# Mutating a nanobody against a cullin neddylation domain

The target is a metazoan cullin protein neddylation domain-containing protein.

Target sequence: MRKVFKVEEDRRHEVEAAIVRIMKARKMLSHSELIVESTNQLKARFNPDPMLIKRRIENLIERDYLKRDDQDQKLYHYIT

Starting nanobody, numbered sequentially along the chain: EVQLVESGGGLVQAGGSLRLSCVASGIILDDNTMAWYRQPPGNERDWVATIYKKYTLYADSVKGRFTVSRDNAKNTLYLQMNSLEPEDTATYYCWDSRHQIWGQGTLVTVSS

Here is the predicted structure of the unmutated complex.
Amino acid sequence: MRKVFKVEEDRRHEVEAAIVRIMKARKMLSHSELIVESTNQLKARFNPDPMLIKRRIENLIERDYLKRDDQDQKLYHYIT
Amino acid sequence: EVQLVESGGGLVQAGGSLRLSCVASGIILDDNTMAWYRQPPGNERDWVATIYKKYTLYADSVKGRFTVSRDNAKNTLYLQMNSLEPEDTATYYCWDSRHQIWGQGTLVTVSS
């Protein structure tokens, strides 16, 4: 049980770090594009579930690291 | 099979203009995110401009001087560079988000 929680917590942090690194470099990406690039960067460590990536994106939006475009809900912007 | 090929770089005087092209082969460009980056000699690769659908973004250092555009009929991304400065000297790369690929780069040298 403790081993499973630690693995899941570590994966959340790795996914979050990848998303921030990608969005800082790209400035603007659609949801599907962010999923693809995040998966590519993480696949050497684990194959991330797209829902895990989506939840981390939503968390980063709540924390003002990212925002959704006003006119295209699938488009994310990096907040500088 | 899938590749991006930049062209249009060269030597130009300060104040001059160049148009870079990035031709895609083995893929069809559409509304996906594409971007231009540049790597000045001895420095890291820096972001220059991004295009997604009708949206465009520019680095502050190039805003008002550079224009990114796309011609889907020619499968080509463009970067129009005006009022070039010596600080714009770099190898310019295009990036395609869908296929996660870079071009080989094209060298732009701006002399004073």
């Amino acid at each position: 049980m403790r081993k499973v929680f630690k693995v899941e917590e570590d994966r959340r942090h790795e996914v979050e770090a990848a998303i921030v690194r990608i969005m800082k470099a790209r400035k603007m990406l659609s949801h599907s594009e962010l999923i693809v690039e995040s998966t590519n960067q993480l696949k050497a460590r684990f194959n991330p579930d797209p829902m895990l990536i989506k939840r981390r994106i939503e968390n980063l939006i709540e924390r003002d690291y990212l925002k959704r475009d006003d006119q295209d809900q699938k488009l994310y912007h990096y907040i500088t | 099979e899938v590749q991006l090929v930049e062209s249009g770089g060269g030597l130009v005087q300060a104040g001059g203009s160049l148009r870079l092209s990035c031709v895609a082969s083995g893929i069809i460009l559409d509304d996906n995110t594409m971007a231009w980056y540049r790597q000045p000699p001895g420095n890291e690769r820096d972001w220059v401009a991004t295009i997604y659908k009708k949206y465009t973004l520019y680095a502050d250092s190039v805003k008002g001087r550079f224009t990114v555009s796309r011609d889907n009929a020619k499968n080509t991304l463009y970067l129009q560079m005006n009022s070039l400065e010596p600080e714009d000297t770099a190898t310019y790369y295009c990036w395609d988000s869908r296929h996660q690929i870079w071009g080989q780069g094209t060298l732009v040298t701006v002399s004073s």

All structures and binding effects here are computed, not measured.

## Mutant 1: T50V/K53G/Q100V

When T50V/K53G/Q100V is applied, predicted binding weakens. In the starting nanobody's CDR2, T50 rests against target M28 and K53 forms a salt bridge with target D72, while Q100 in CDR3 lies on target V36 and E37. The mutations strip polar groups from all three positions, but the mutant's placement is too uncertain to show which loss matters.

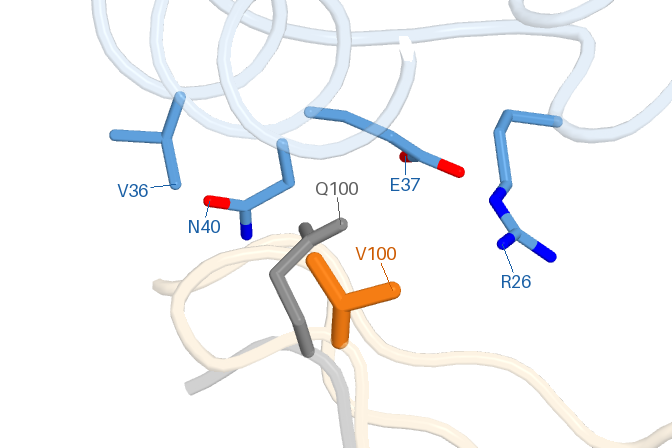
Q100V overlaid on the earlier pose, with the old side chain gray, the new one orange, and target R26, V36, E37 and N40 blue. In every panel, a dashed line is a polar contact in that particular model; the text follows the consensus of the predictions, so the two can differ.

## Mutant 2: T50Y/Y52R

The modeled complex suggests that T50Y/Y52R greatly loosens binding. The original Y52 in CDR2 lies against target S30 and L75 and hydrogen-bonds to D72. Arginine could in principle pair with that aspartate, but no reliable pose emerges. Tyrosine may be too bulky beside target M28.

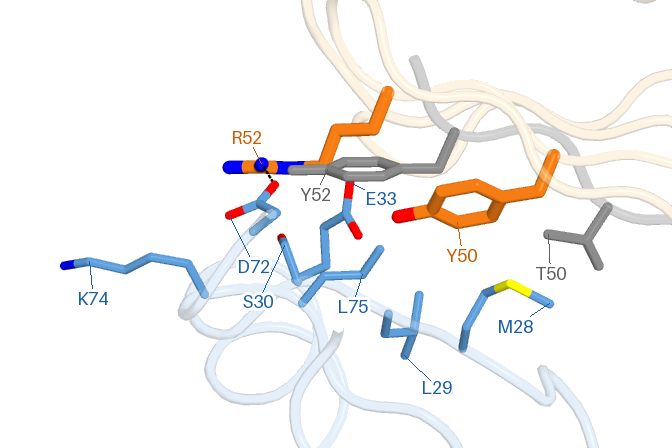
T50Y and Y52R with target M28, S30, D72 and L75.

## Mutant 3: W95E/Q100N

I'd call W95E/Q100N a heavy loss for predicted binding. W95 in CDR3 packs against target R26, and tryptophan offers arginine a broad aromatic face. Glutamate offers an opposite charge instead, while asparagine shortens position 100. The mutant finds no settled placement, and I suspect the missing ring.

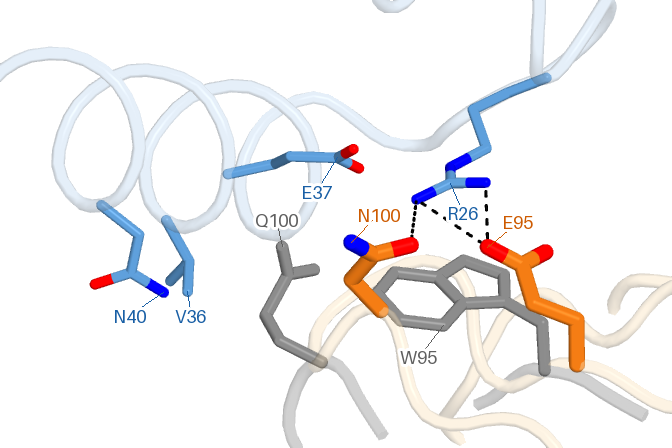
W95E and Q100N with target R26, V36, E37 and N40.

## Mutant 4: L57E/S97Y

With L57E/S97Y, the nanobody is expected to bind much less readily. L57 in CDR2 leans on target K27, and S97 in CDR3 hydrogen-bonds to target E33. The mutations put an acid near the lysine and a large ring where a small side chain sat. Either could be responsible, as the new contacts are unresolved.

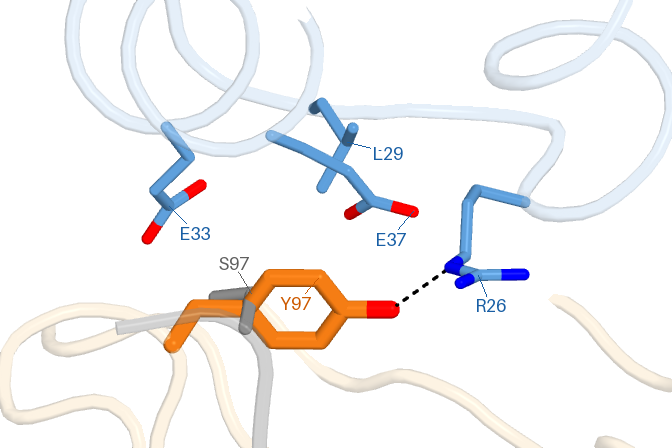
S97Y with target R26, L29, E33 and E37.

## Mutant 5: Y55T/S97L/R98Y

As a result of Y55T/S97L/R98Y, predicted affinity falls sharply. Y55 in CDR2 covers target M28, D69 and L75 and hydrogen-bonds to D69, whereas R98 in CDR3 only grazes target V36. No dependable pose explains the drop, though leucine at 97 may crowd target E33.

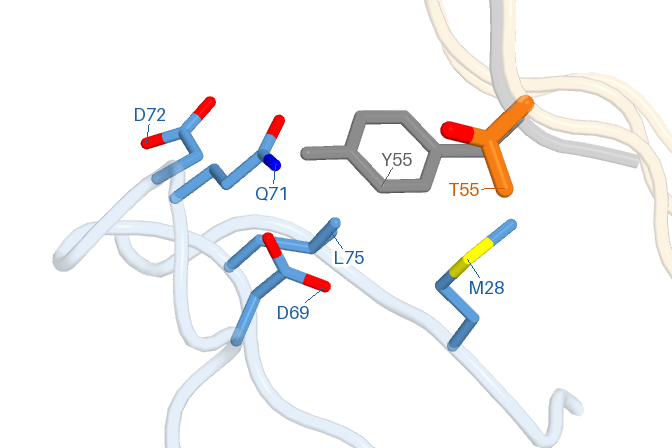
Y55T overlaid on the earlier pose, with target M28, D69, D72 and L75.

## Mutant 6: T50Y/W95N

Under T50Y/W95N, the interaction should be strongly disfavoured. The mutant adds bulk beside target M28 and removes the ring from target R26, and its position on the target becomes uncertain. Both sites have featured in earlier losses, though never alone.

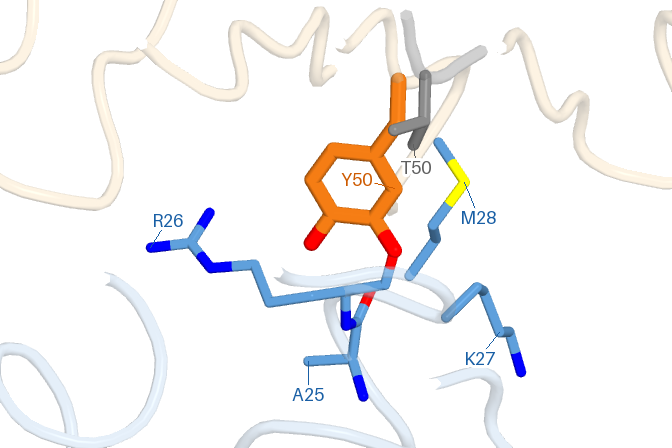
T50Y with target A25, R26, K27 and M28.

## Mutant 7: K53H/Y55F

When K53H/Y55F is applied, modeled binding weakens greatly. Histidine is shorter than lysine and mostly neutral, and phenylalanine lacks the hydroxyl that reached target D69. Giving up the polar links to target D69 and D72 together might be costly, but there is no trustworthy pose to check.

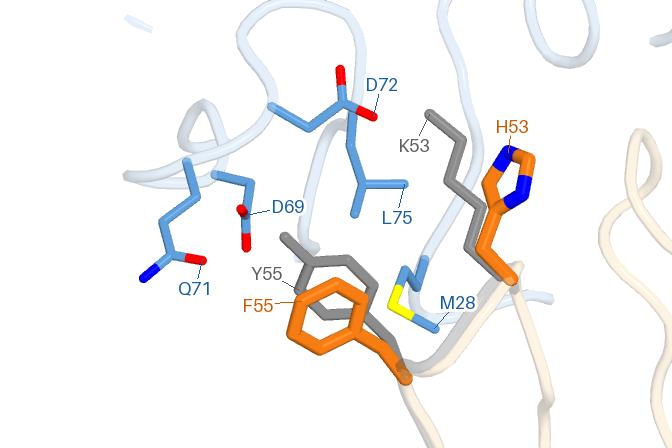
K53H and Y55F overlaid on the earlier pose, with target M28, D69, D72 and L75.

## Mutant 8: Y55R/Q100N

The modeled complex suggests that Y55R/Q100N leaves binding about the same. R55 keeps the packing on target M28 and L75 and makes a salt bridge with D69. N100 leaves target V36 and E37 to hydrogen-bond with R26, while the nanobody's Y52 loses its bond to target D72. These changes seem to cancel, and the starting sequence remains the best design so far.

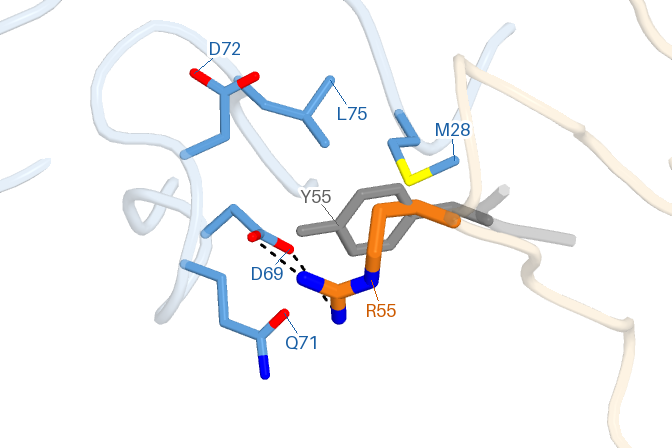
Y55R with target M28, D69, D72 and L75.

## Mutant 9: T50L/Y52V/S97K

I'd call T50L/Y52V/S97K a major setback for predicted binding. Leucine enlarges the side chain at target M28, valine removes the ring from target L75, and lysine lengthens the residue facing target E33. That last charge pairing looks attractive, yet the mutant has no convincing pose.

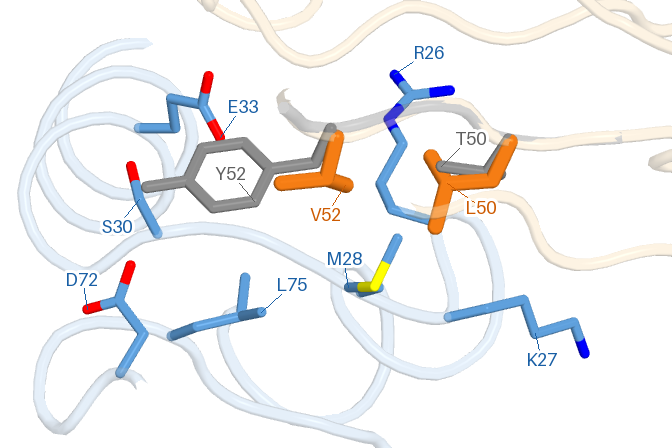
T50L and Y52V overlaid on the earlier pose, with target M28, S30, D72 and L75.

## Mutant 10: D30S/Y52H

With D30S/Y52H, the nanobody is expected to bind far more readily, making this the best design so far. Position 30 in CDR1 has no steady contact before or after. H52 keeps target L75 and trades the tyrosine's contacts with S30 and D72 for packing on M28. The nanobody's S97 also loses its hydrogen bond to target E33. The smaller ring may seat CDR2 better, though D30S could contribute indirectly.

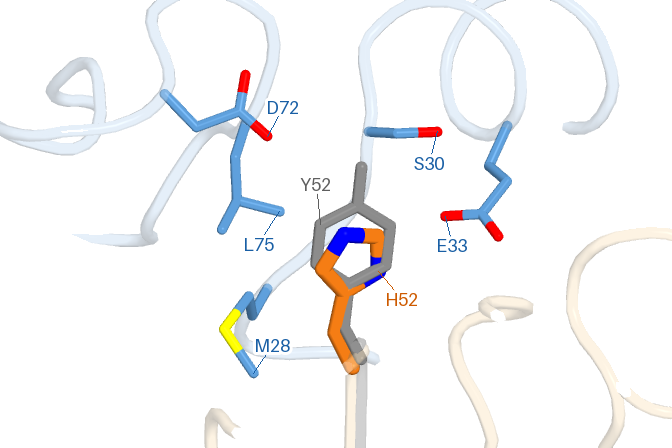
Y52H with target M28, S30, D72 and L75.

## Mutant 11: H52F/S97T

As a result of H52F/S97T, computed affinity drops steeply from the new best. Phenylalanine removes the ring nitrogens beside target M28 and L75, and threonine adds a branch against target E33. These modest changes leave the pose unresolved, suggesting that at least one site is closely fitted.

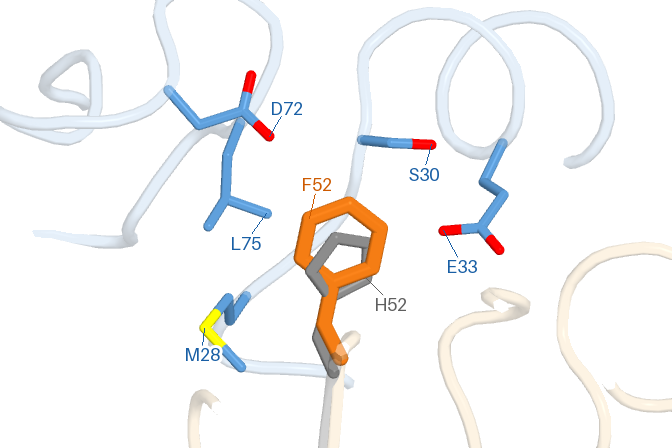
H52F with target M28, S30, D72 and L75.

## Mutant 12: T50V/K53A/L57F

Under T50V/K53A/L57F, binding should be heavily disfavoured. In the best design so far, T50 hydrogen-bonds to the backbone of target R26, and valine has no hydroxyl for that. Alanine cannot bridge to target D72, and phenylalanine enlarges the residue lying on target K27 and M28. Without a firm pose, I cannot separate these effects.

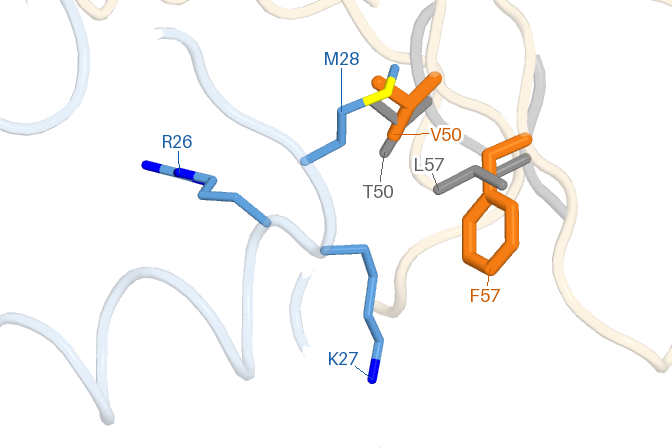
T50V and L57F with target R26, K27 and M28.

## Mutant 13: T50D/H52V/R98K

When T50D/H52V/R98K is applied, predicted binding weakens severely, and no clear pose remains. Aspartate brings a charge next to target M28 and the R26 backbone, while valine removes the ring from M28 and L75. I suspect these more than R98K, which conserves the charge of a residue only brushing target E33 and V36.

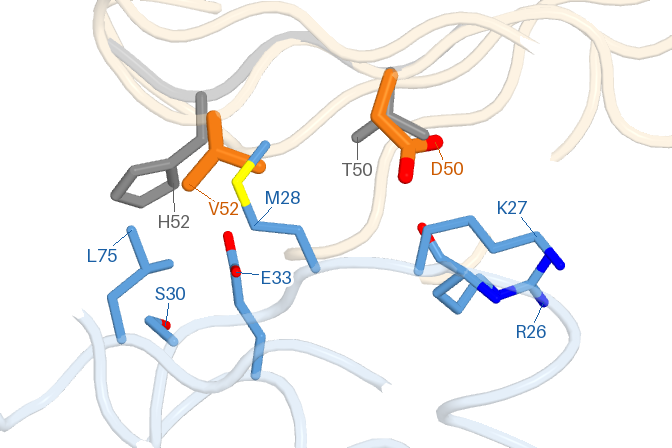
T50D and H52V overlaid on the earlier pose, with target R26, M28 and L75.

## Mutant 14: Y55I/L57K

The modeled complex suggests that Y55I/L57K hardly changes binding, so it is not carried forward. I55 keeps target M28 and L75 but gives up D69. K57 retains the leucine's packing and adds hydrogen bonds to the target's K27 backbone and H77. Meanwhile the nanobody's H52 leaves target M28 and hydrogen-bonds to D72. The gains and losses apparently balance.

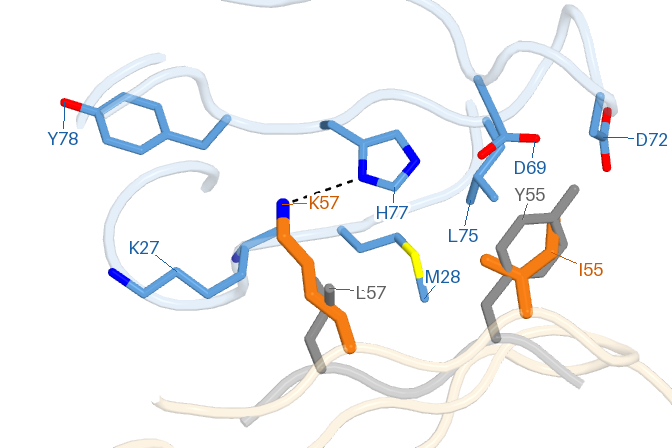
Y55I and L57K with target K27, M28, D69, L75 and H77.

## Mutant 15: I51Q/Y55T

I'd call I51Q/Y55T a gain for predicted binding, and it becomes the best design so far. Position 51 in CDR2 only skims target M28, before and after. T55 keeps M28 but lets go of D69 and L75, and the nanobody's K53 loses its salt bridge to target D72. These contacts do not explain the gain, but they suggest that neither aspartate is an essential partner.

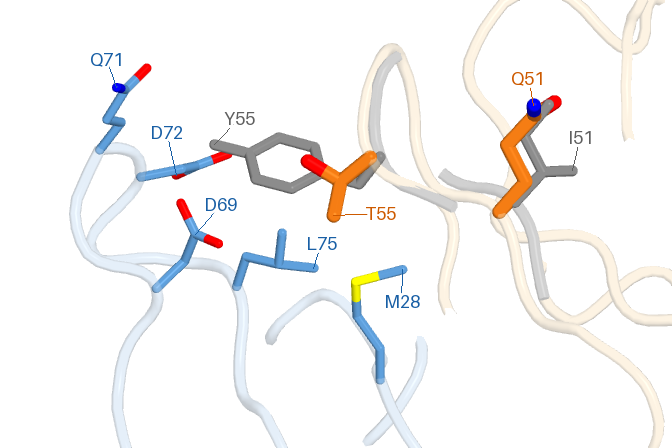
I51Q and Y55T with target M28, D69, D72 and L75.

## Mutant 16: N32S/T55I/L57K

With N32S/T55I/L57K, the nanobody is expected to bind more readily again, and the mutations are kept. Position 32 in CDR1 still just brushes target E33, and I55 stays on target M28. K57 packs against target M28 and H77 and hydrogen-bonds to H77 and the K27 backbone. In CDR3, R98 now packs on target E33 and Q100 hydrogen-bonds to target N40. Lysine's long stem and polar tip seem well suited here, but I55 and K57 were neutral in mutant 14, so S32 or Q51 may matter too.

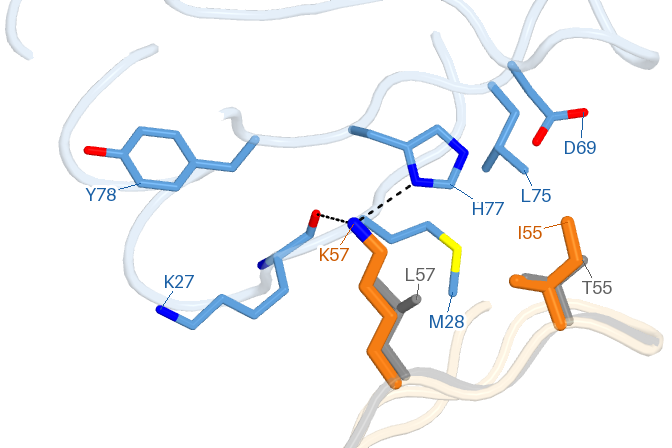
T55I and L57K with target K27, M28, L75 and H77.

## What this target wants from a binder

Mutant 16 is the best overall. It differs from the start by D30S/N32S/I51Q/Y52H/Y55I/L57K and has a confidently modeled interface, with far better predicted binding.

Final sequence: EVQLVESGGGLVQAGGSLRLSCVASGIILSDSTMAWYRQPPGNERDWVATQHKKITKYADSVKGRFTVSRDNAKNTLYLQMNSLEPEDTATYYCWDSRHQIWGQGTLVTVSS

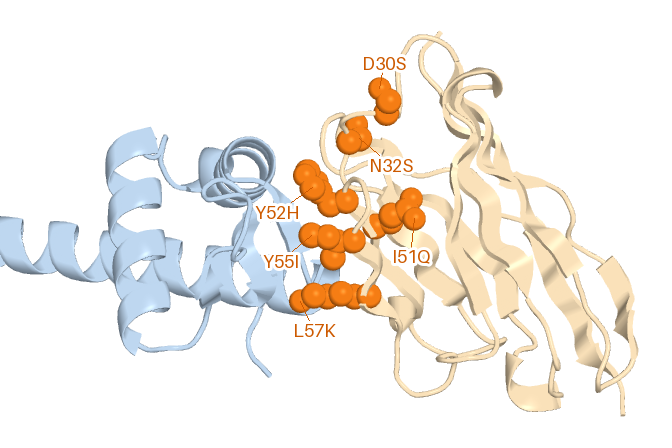
The final complex, with the target pale blue, the nanobody pale orange, and side chains that differ from the start as orange spheres.

The predictions favor surrounding target M28 with CDR2: a small hydroxyl-bearing threonine at 50 that also bonds to the R26 backbone, a compact polar histidine ring at 52, and lysine at 57 reaching the K27 backbone and H77. Position 55 is more permissive, with tyrosine, arginine, threonine and isoleucine all able to pack on M28.

They also favor keeping the nanobody's aromatics, with framework Y37 bonding to target A25 and R26, framework W47 on K27, and W95 on R26. Along the target's helix, T33 hydrogen-bonds to E33, a small S97 packs against it, and Q100 reaches V36, E37 and N40.

The changes to avoid are replacing T50 or W95, enlarging S97, and putting valine, arginine or phenylalanine at 52. Every mutant replacing K53 also fared worse, although its salt bridge proved dispensable. All these mutations came in combinations, so each warning is an inference. Bonds to target D69 and D72 appear optional, and an opposite charge near a target residue does not by itself secure better predicted binding.